A nanobody against a RelE/ParE family toxin

The surface this nanobody covers is a patch of beta strands, bordered by helices and loops, on a type II toxin-antitoxin system RelE/ParE family toxin from Synergistota. It presents a mixture of hydrophobic, polar and charged side chains.

The target sequence is: MVNQGHQSIPSWIVVFSDETVLQEFNSIPIDLQASLTHVIEMIQDLGLTAVGMPYVKHVEEELWELRARAKSGIARGLYVTRSGRRVFILRVIHKKTQKLRRSDIDIARERARRVPG

The starting binder is: QVKLEESGGGLVQAGGSLRLSCAASGSLSIFRVVGWFRQAPGKEREFVADILIATNKTYYADSVKGRFTIYRDNYKNTVYLQMNSLKPEDTAVYYCNAANKRTGLEYWGQGTQVTVSS

In silico complex, binder last:
């Protein structure tokens, strides 16, 4: 037996695209690491479309950002989506302001070329 | 460090079957997900199938649903991809992929060639 009439939400997979991005994440304040991890867990459990604003925001073209807040400020994870229910985090930033720099966007776009299509 | 080693690729006629293996150097329990991507000549690497380690829930690309089955053997720390009713369009290098459940870091195997002749 089975939940034949019940639809489950597909589990999403959120990854840091390489060791460099993981090191960026590990370098932000602990409270922001915890807050961003919570957003990631919501995406994985509930799906990307269910999570929406204010946790995700479009940046440009295929590039999006995850946003998390804590006492230490704001963490941003620049990401792309790919086939297979995948979110690839390409850049993690701790900012006390709301603005992304062009250099952060350019780094994420370059890293996006190395993840699956 | 964690390593993923694929095997089981080869040449097969259309309509045939192959089973790919992805052997992990350690316990599968460290992963959230293990799965397969493939890359045909001149194309980008694309998702094929995966399995969530905690739940055994499986997911498939539409192009392989009903023909491919992913499953695991915890004793051998191996994930398998059974590929039936193979088509020339399935010709690609098949890569094993996994994501660490704690850190979110991903790992790739070196790939195994699958060639389906018409």
């Amino acid at each position: 037996m089975v939940n034949q009439g019940h639809q489950s939400i597909p589990s999403w997979i959120v990854v840091f695209s390489d060791e460099t991005v993981l090191q960026e994440f590990n370098s932000i304040p602990i409270d922001l690491q915890a807050s961003l991890t919570h957003v990631i867990e919501m995406i994985q459990d509930l799906g990307l479309t269910a999570v929406g604003m204010p946790y995700v925001k479009h940046v440009e073209e295929e590039l999006w950002e995850l946003r998390a807040r804590a006492k230490s400020g704001i963490a941003r994870g620049l990401y792309v989506t790919r086939s297979g229910r995948r979110v690839f985090i390409l850049r993690v930033i701790h900012k006390k302001t709301q603005k992304l720099r062009r250099s952060d966007i350019d780094i994420a776009r370059e890293r996006a070329r190395r993840v699956p299509g | 460090q964690v390593k993923l080693e694929e095997s089981g690729g080869g040449l097969v006629q259309a309509g045939g079957s192959l089973r790919l293996s992805c052997a992990a150097s350690g316990s599968l329990s460290i992963f959230r997900v293990v799965g397969w991507f493939r890359q045909a000549p001149g194309k980008e690497r694309e998702f094929v199938a995966d399995i969530l380690i905690a739940t055994n829930k499986t997911y498939y690309a539409d192009s392989v649903k009903g023909r491919f089955t992913i499953y695991r053997d915890n004793y051998k720390n191996t994930v398998y991809l059974q590929m039936n009713s193979l088509k020339p369009e399935d010709t690609a290098v098949y890569y094993c992929n996994a994501a660490n459940k704690r850190t979110g870091l991903e790992y790739w195997g070196q790939g195994t060639q699958v060639t389906v002749s018409s």

All structures and binding effects described here are computed, and none has been measured. Residues are numbered sequentially along each chain, not by an antibody scheme. Each step modifies the reference, meaning the best design so far, which at first is the starting binder.

1. The first step combines R32Y in CDR1 with A99K and E106W in CDR3. Binder Arg32 rests against target Gln44, while target Val15 lies against binder Glu106 and is grazed by Ala99. With these replacements, predicted affinity falls steeply, and they are dropped. No reliable bound structure emerges. Larger side chains may crowd the target strand, but no single replacement can be blamed.

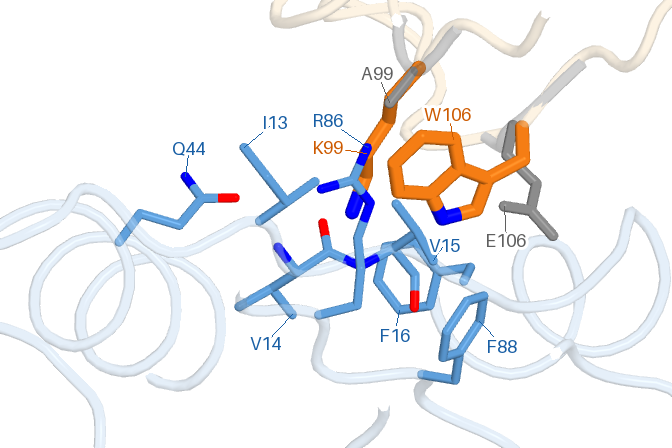
E106W and A99K are overlaid on the earlier pose near target Ile13, Val15 and Phe88, with old side chains gray, new ones orange and target residues blue. Throughout, dashed lines are the polar contacts of just the one model drawn; the discussion ignores those that don't recur across predictions.

2. T103G removes a CDR3 side chain that lies against target Leu22. This binder is predicted to outbind the reference and takes its place. Gly103 only brushes the target, but contacts appear elsewhere: binder Arg32 hydrogen bonds to the backbone of target Gln44, binder Asn97 bonds to target Arg86, and binder Glu106 meets target Phe88. In this sequence context, a more flexible loop may let other residues settle.

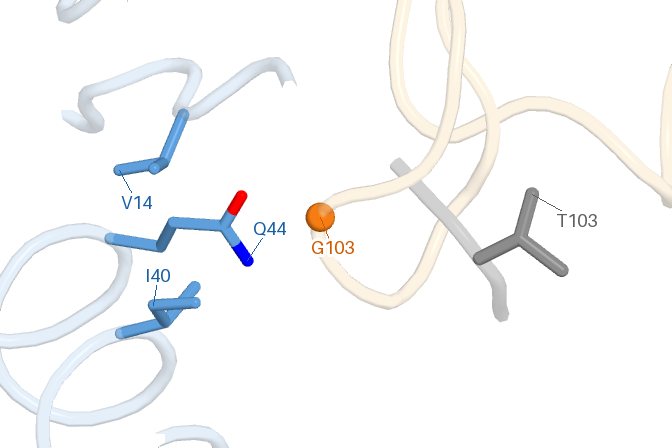
T103G is shown near target Val14, Ile40 and Gln44, with the old binder overlaid on the new pose.

3. N97E puts a negative charge where the binder's asparagine hydrogen bonds to target Arg86. Modeling suggests that the binder retains its affinity, and the reference stands. Glu97 forms a salt bridge with the same arginine. The cost of stripping water from a carboxylate may cancel the added attraction.

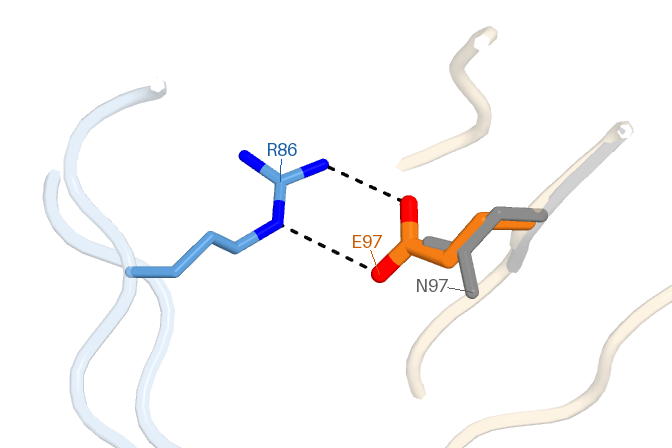
N97E is shown with target Arg86.

4. Y59Q replaces a CDR2 tyrosine that lies against target Arg85 and hydrogen bonds to the backbone of target Ser11. With it in place, predicted binding falls sharply, and it is discarded. Gln59 loses the Ser11 bond and bonds to Arg85 instead, while binder Asp50 loses its salt bridge to that arginine. Glutamine may draw Arg85 away from a better partner, a loss that a new contact between binder Leu52 and target Ser11 does not repay.

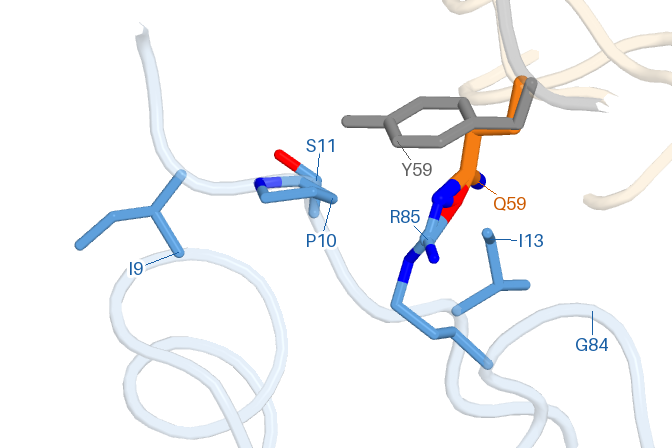
Y59Q is shown with target Pro10, Ser11 and Arg85.

5. This step joins L52S, G104Y and L105I. Binder Leu52 grazes target Ser11 and Arg85, Gly104 shares a backbone hydrogen bond with target Phe16, and Leu105 touches target Phe16, Asp18, Glu19 and Leu22. The computed verdict is neutral, so the reference stays. Tyr104 keeps the backbone bond, spreads over target Val15, Phe16, Thr37 and Ile40, and bonds to target Glu41. However, Ile105 holds only target Leu22, Ser52 has no lasting partner, and the links from binder Tyr59 to target Ser11 and binder Glu106 to target Phe88 disappear. Gains and losses plausibly cancel.

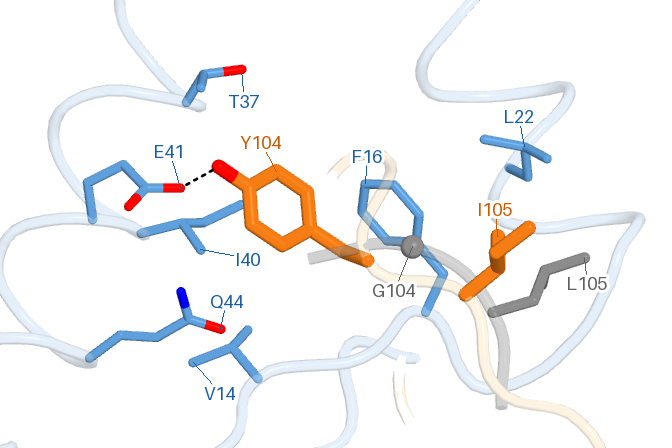
G104Y and L105I are shown with target Phe16, Leu22, Thr37, Ile40 and Glu41.

6. D50N and Y59I alter CDR2 together. Binder Asp50 forms salt bridges with target Arg85 and Arg86, and Tyr59 engages target Arg85 and the Ser11 backbone. If both are applied, binding is expected to go down greatly, so neither is kept. The variant cannot be placed on the target with confidence. Removing both a charge and an aromatic ring beside the arginines is a likely cause, though their shares cannot be separated.

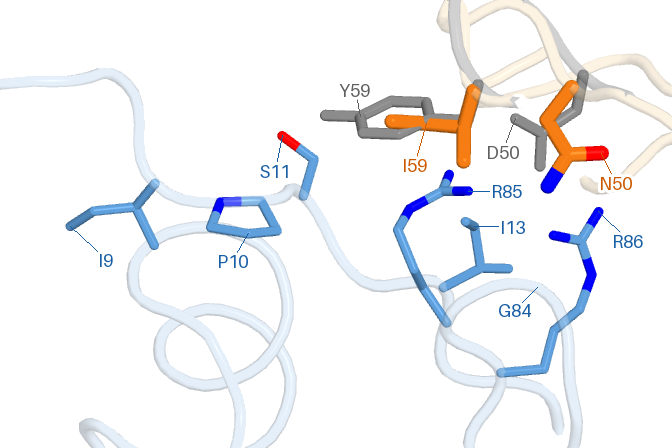
Y59I and D50N are overlaid on the earlier pose near target Ser11, Arg85 and Arg86.

7. R32H accompanies G103S. Binder Arg32 bonds to the backbones of target Trp12 and Gln44 and pairs with target Asp45, while Gly103 skims target Val14, Phe16, Ile40 and Gln44. With these replacements, predicted affinity falls, and the reference is retained. His32 touches only target Ile13, and Ser103 meets target Leu22. Binder Tyr59 and Asn97 also lose their hydrogen bonds. Histidine is probably too short to reach arginine's polar partners, although the serine may contribute.

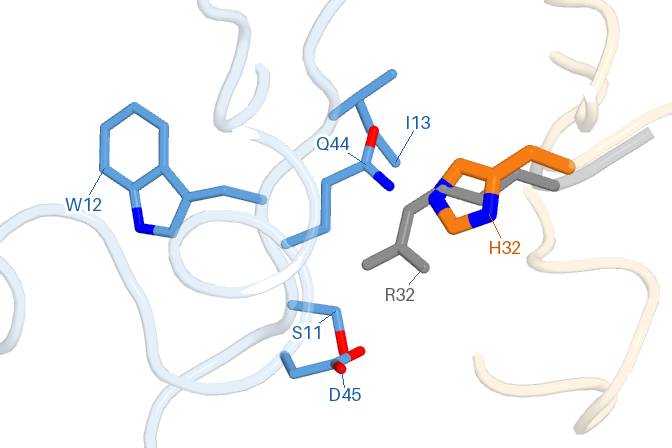
R32H is shown with target Trp12, Ile13, Gln44 and Asp45.

8. A99V and G104L enlarge two small CDR3 residues. Binder Ala99 scarcely reaches target Ile13 and Val15, and Gly104 offers only its backbone bond to target Phe16. The variant outbinds the reference in the prediction, and both replacements are carried forward. Val99 now sits against Ile13 and Val15, while Leu104 covers target Val15, Phe16 and Ile40 with the backbone bond intact. Burying this hydrophobic patch probably outweighs the lost bond between binder Asn97 and target Arg86, though neither replacement is tested alone.

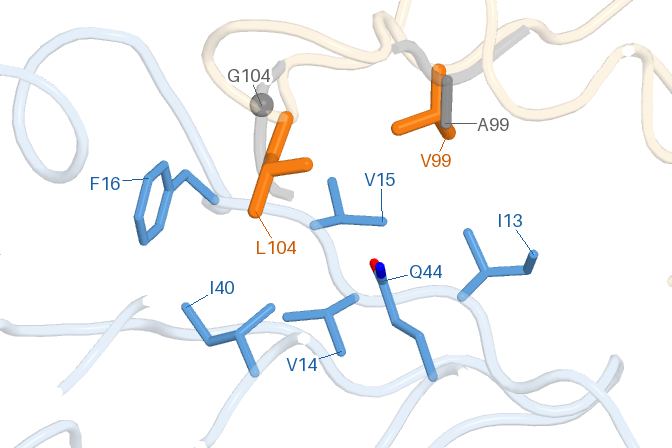
G104L and A99V are shown with target Ile13, Val15, Phe16 and Ile40.

9. D50E, Y59H and L104I come together. Binder Asp50 bridges target Arg85 and Arg86, Tyr59 engages target Pro10, Ser11 and Arg85, and Leu104 covers target Val15, Phe16 and Ile40. Modeling suggests a large loss of affinity, and the set is rejected. Glu50 pairs only with Arg86, and His59 merely touches Ser11. Ile104 keeps its hold on Phe16 but trades Val15 and Ile40 for target Leu22, and binder Leu105 loses contacts. Releasing Arg85 and uncovering the hydrophobic patch may both matter.

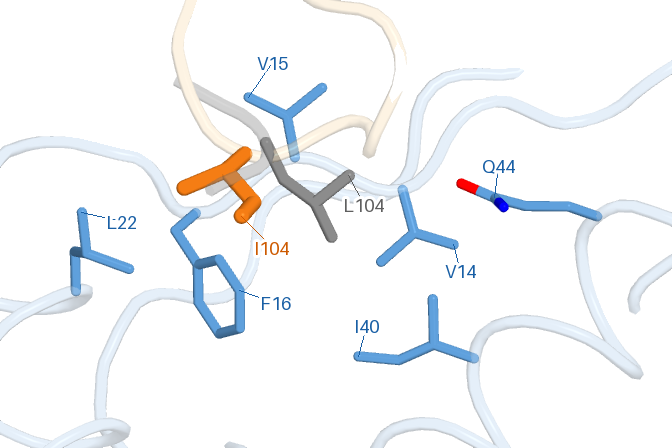
L104I is shown with target Val15, Phe16, Leu22 and Ile40.

10. V33A trims a CDR1 valine that touches target Ile13. With it in place, predicted binding stays level, and the reference is unchanged. Ala33 still reaches Ile13, which suggests that valine's extra methyl groups add little.

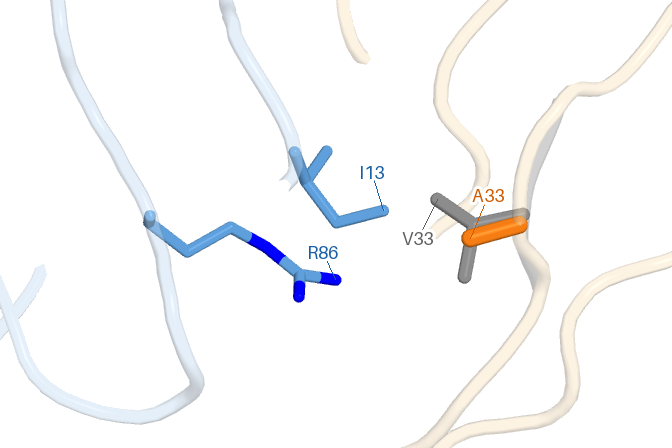
V33A is shown with target Ile13 and Arg86.

11. L105I, now alone, moves the branch point of a binder side chain that touches target Phe16, Asp18, Glu19 and Leu22. The computed verdict is neutral, and leucine stays. Ile105 retains only Leu22, so the other contacts appear to be worth little.

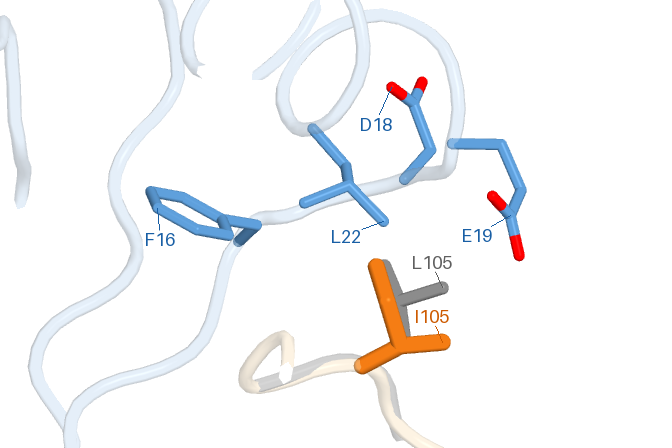
L105I is shown with target Phe16, Asp18, Glu19 and Leu22.

12. L105M offers an unbranched, flexible side chain to the same target residues. If it is applied, binding is expected to stay flat, so the reference holds. Met105 touches target Asp18, Glu19 and Leu22. Leucine, isoleucine and methionine all reach Leu22, and that hydrophobic contact may be all this position needs.

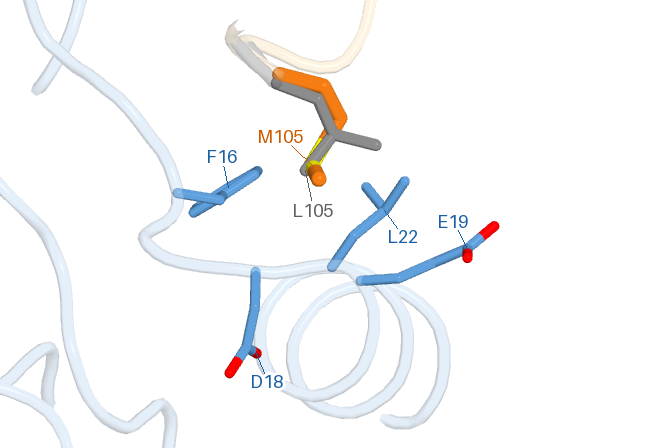
L105M is shown with target Phe16, Asp18, Glu19 and Leu22.

13. V33A returns with K57R and G103T, which reverses step 2. Binder Val33 touches target Ile13, Lys57 has no stable partner, and Gly103 brushes target Phe16 and Leu22. With these replacements, predicted affinity rises, and all three enter the reference. Arg57 hydrogen bonds to the backbones of target Gln7 and Ile9, Ala33 keeps Ile13, and Thr103 regains Leu22. Arginine's branched set of hydrogen bond donors is a plausible source of the gain, since V33A alone is neutral. Threonine may also help now that its neighbor is Leu104, so the credit remains unassigned.

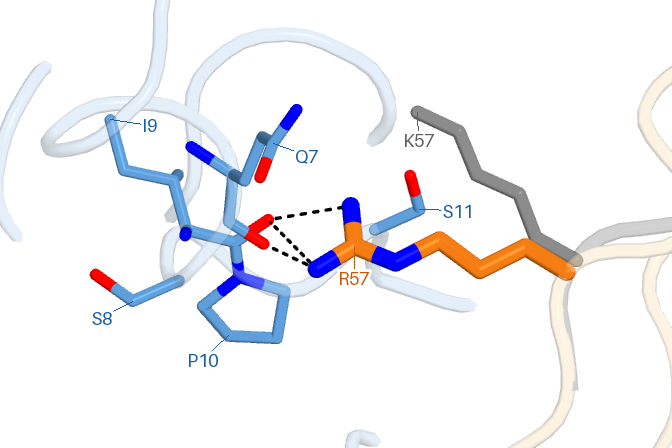
K57R is shown with target Gln7, Ser8 and Ile9.

14. This step combines Y59G, L104Y and E106D. Binder Tyr59 engages target Pro10, Ser11 and Arg85, Leu104 covers target Val15, Phe16 and Ile40, and Glu106 touches Val15. The variant is predicted to match the reference and is not adopted. Tyr104 and Asp106 preserve their predecessors' contacts, Gly59 hardly reaches Arg85, and binder Leu52 gains a contact with target Ile13 as Arg32 loses one. The contacts do not readily explain why losing Tyr59 is tolerated here. Perhaps binder Arg57 now secures that region, or glycine, unlike glutamine, leaves the neighboring salt bridge undisturbed.

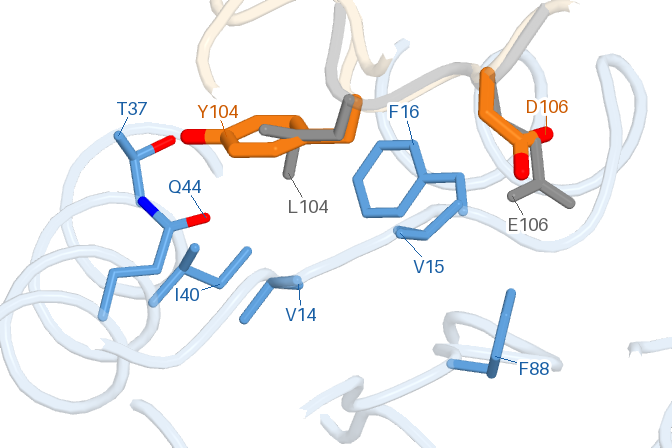
L104Y and E106D are shown with target Val15, Phe16, Ile40 and Phe88.

15. N100V replaces a CDR3 asparagine that has no persistent target contact. Modeling suggests that affinity is retained, and the reference stands. Val100 likewise finds no partner, which probably explains the indifference, although binder Glu106 picks up a contact with target Phe88.

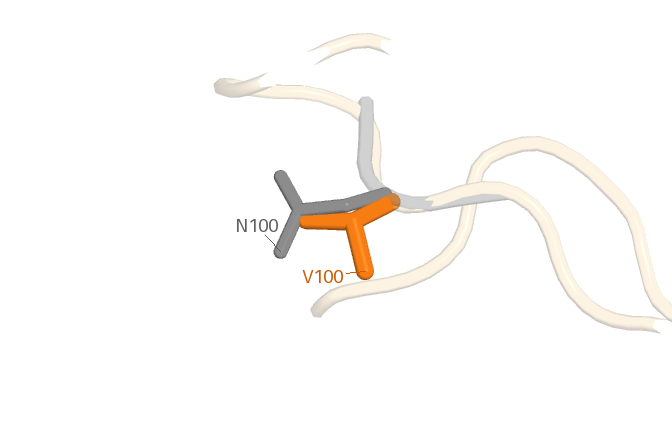
N100V is shown with no target residue close enough to draw.

16. R32I and D50N each remove a charge. Binder Arg32 bonds to the backbones of target Trp12 and Gln44 and touches target Ile13, while Asp50 bridges target Arg85 and Arg86. With both in place, predicted binding falls steeply, and they are discarded. Ile32 keeps only Ile13, Asn50 just grazes target Ile13 and Gly84, and binder Arg57 loses its bond to target Ile9. The likely cause is the joint loss of two polar anchors.

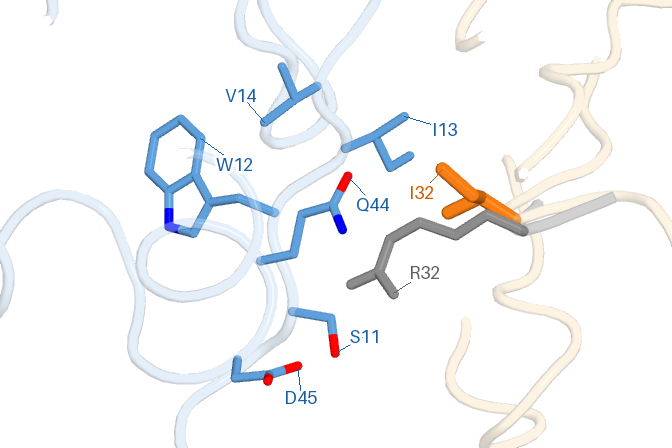
R32I is shown with target Trp12, Ile13, Gln44 and Asp45.

The best design is the reference from step 13, which carries V33A, K57R, A99V and G104L, with position 103 back at threonine. It is predicted to bind far better than the starting binder, and its modeled interface is confident.

Its sequence is: QVKLEESGGGLVQAGGSLRLSCAASGSLSIFRAVGWFRQAPGKEREFVADILIATNRTYYADSVKGRFTIYRDNYKNTVYLQMNSLKPEDTAVYYCNAVNKRTLLEYWGQGTQVTVSS

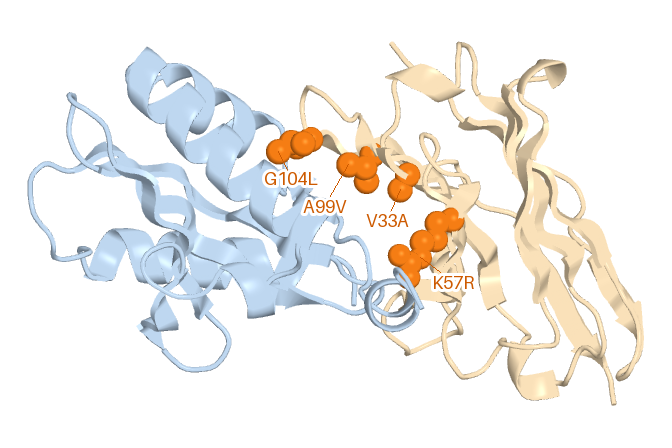
The final complex is shown with the target pale blue, the binder pale orange and side chains that differ from the start as orange spheres.

The predictions favor a binder that covers the target's hydrophobic patch at Ile13, Val15, Phe16 and Ile40. Valine at binder position 99 with leucine at 104 serves well, and tyrosine at 104 appears acceptable, each keeping the backbone bond from 104 to target Phe16. Binder position 105 accepts several hydrophobic side chains against target Leu22, 33 can be alanine or valine, and 100 seems to matter little. Framework residues Phe37, Arg45, Phe47 and Trp108 also meet the target but are never varied.

Around that patch, the predictions favor aspartate at binder position 50, facing target Arg85 and Arg86, and arginines at 32 and 57, long enough to hydrogen bond to the target backbone. Tyrosine is the best supported choice at binder position 59, although glycine is tolerated in one combination. They disfavor glutamine at 59 and every tested combination that replaces binder Arg32 or Asp50, even with a residue as similar as glutamate is to aspartate.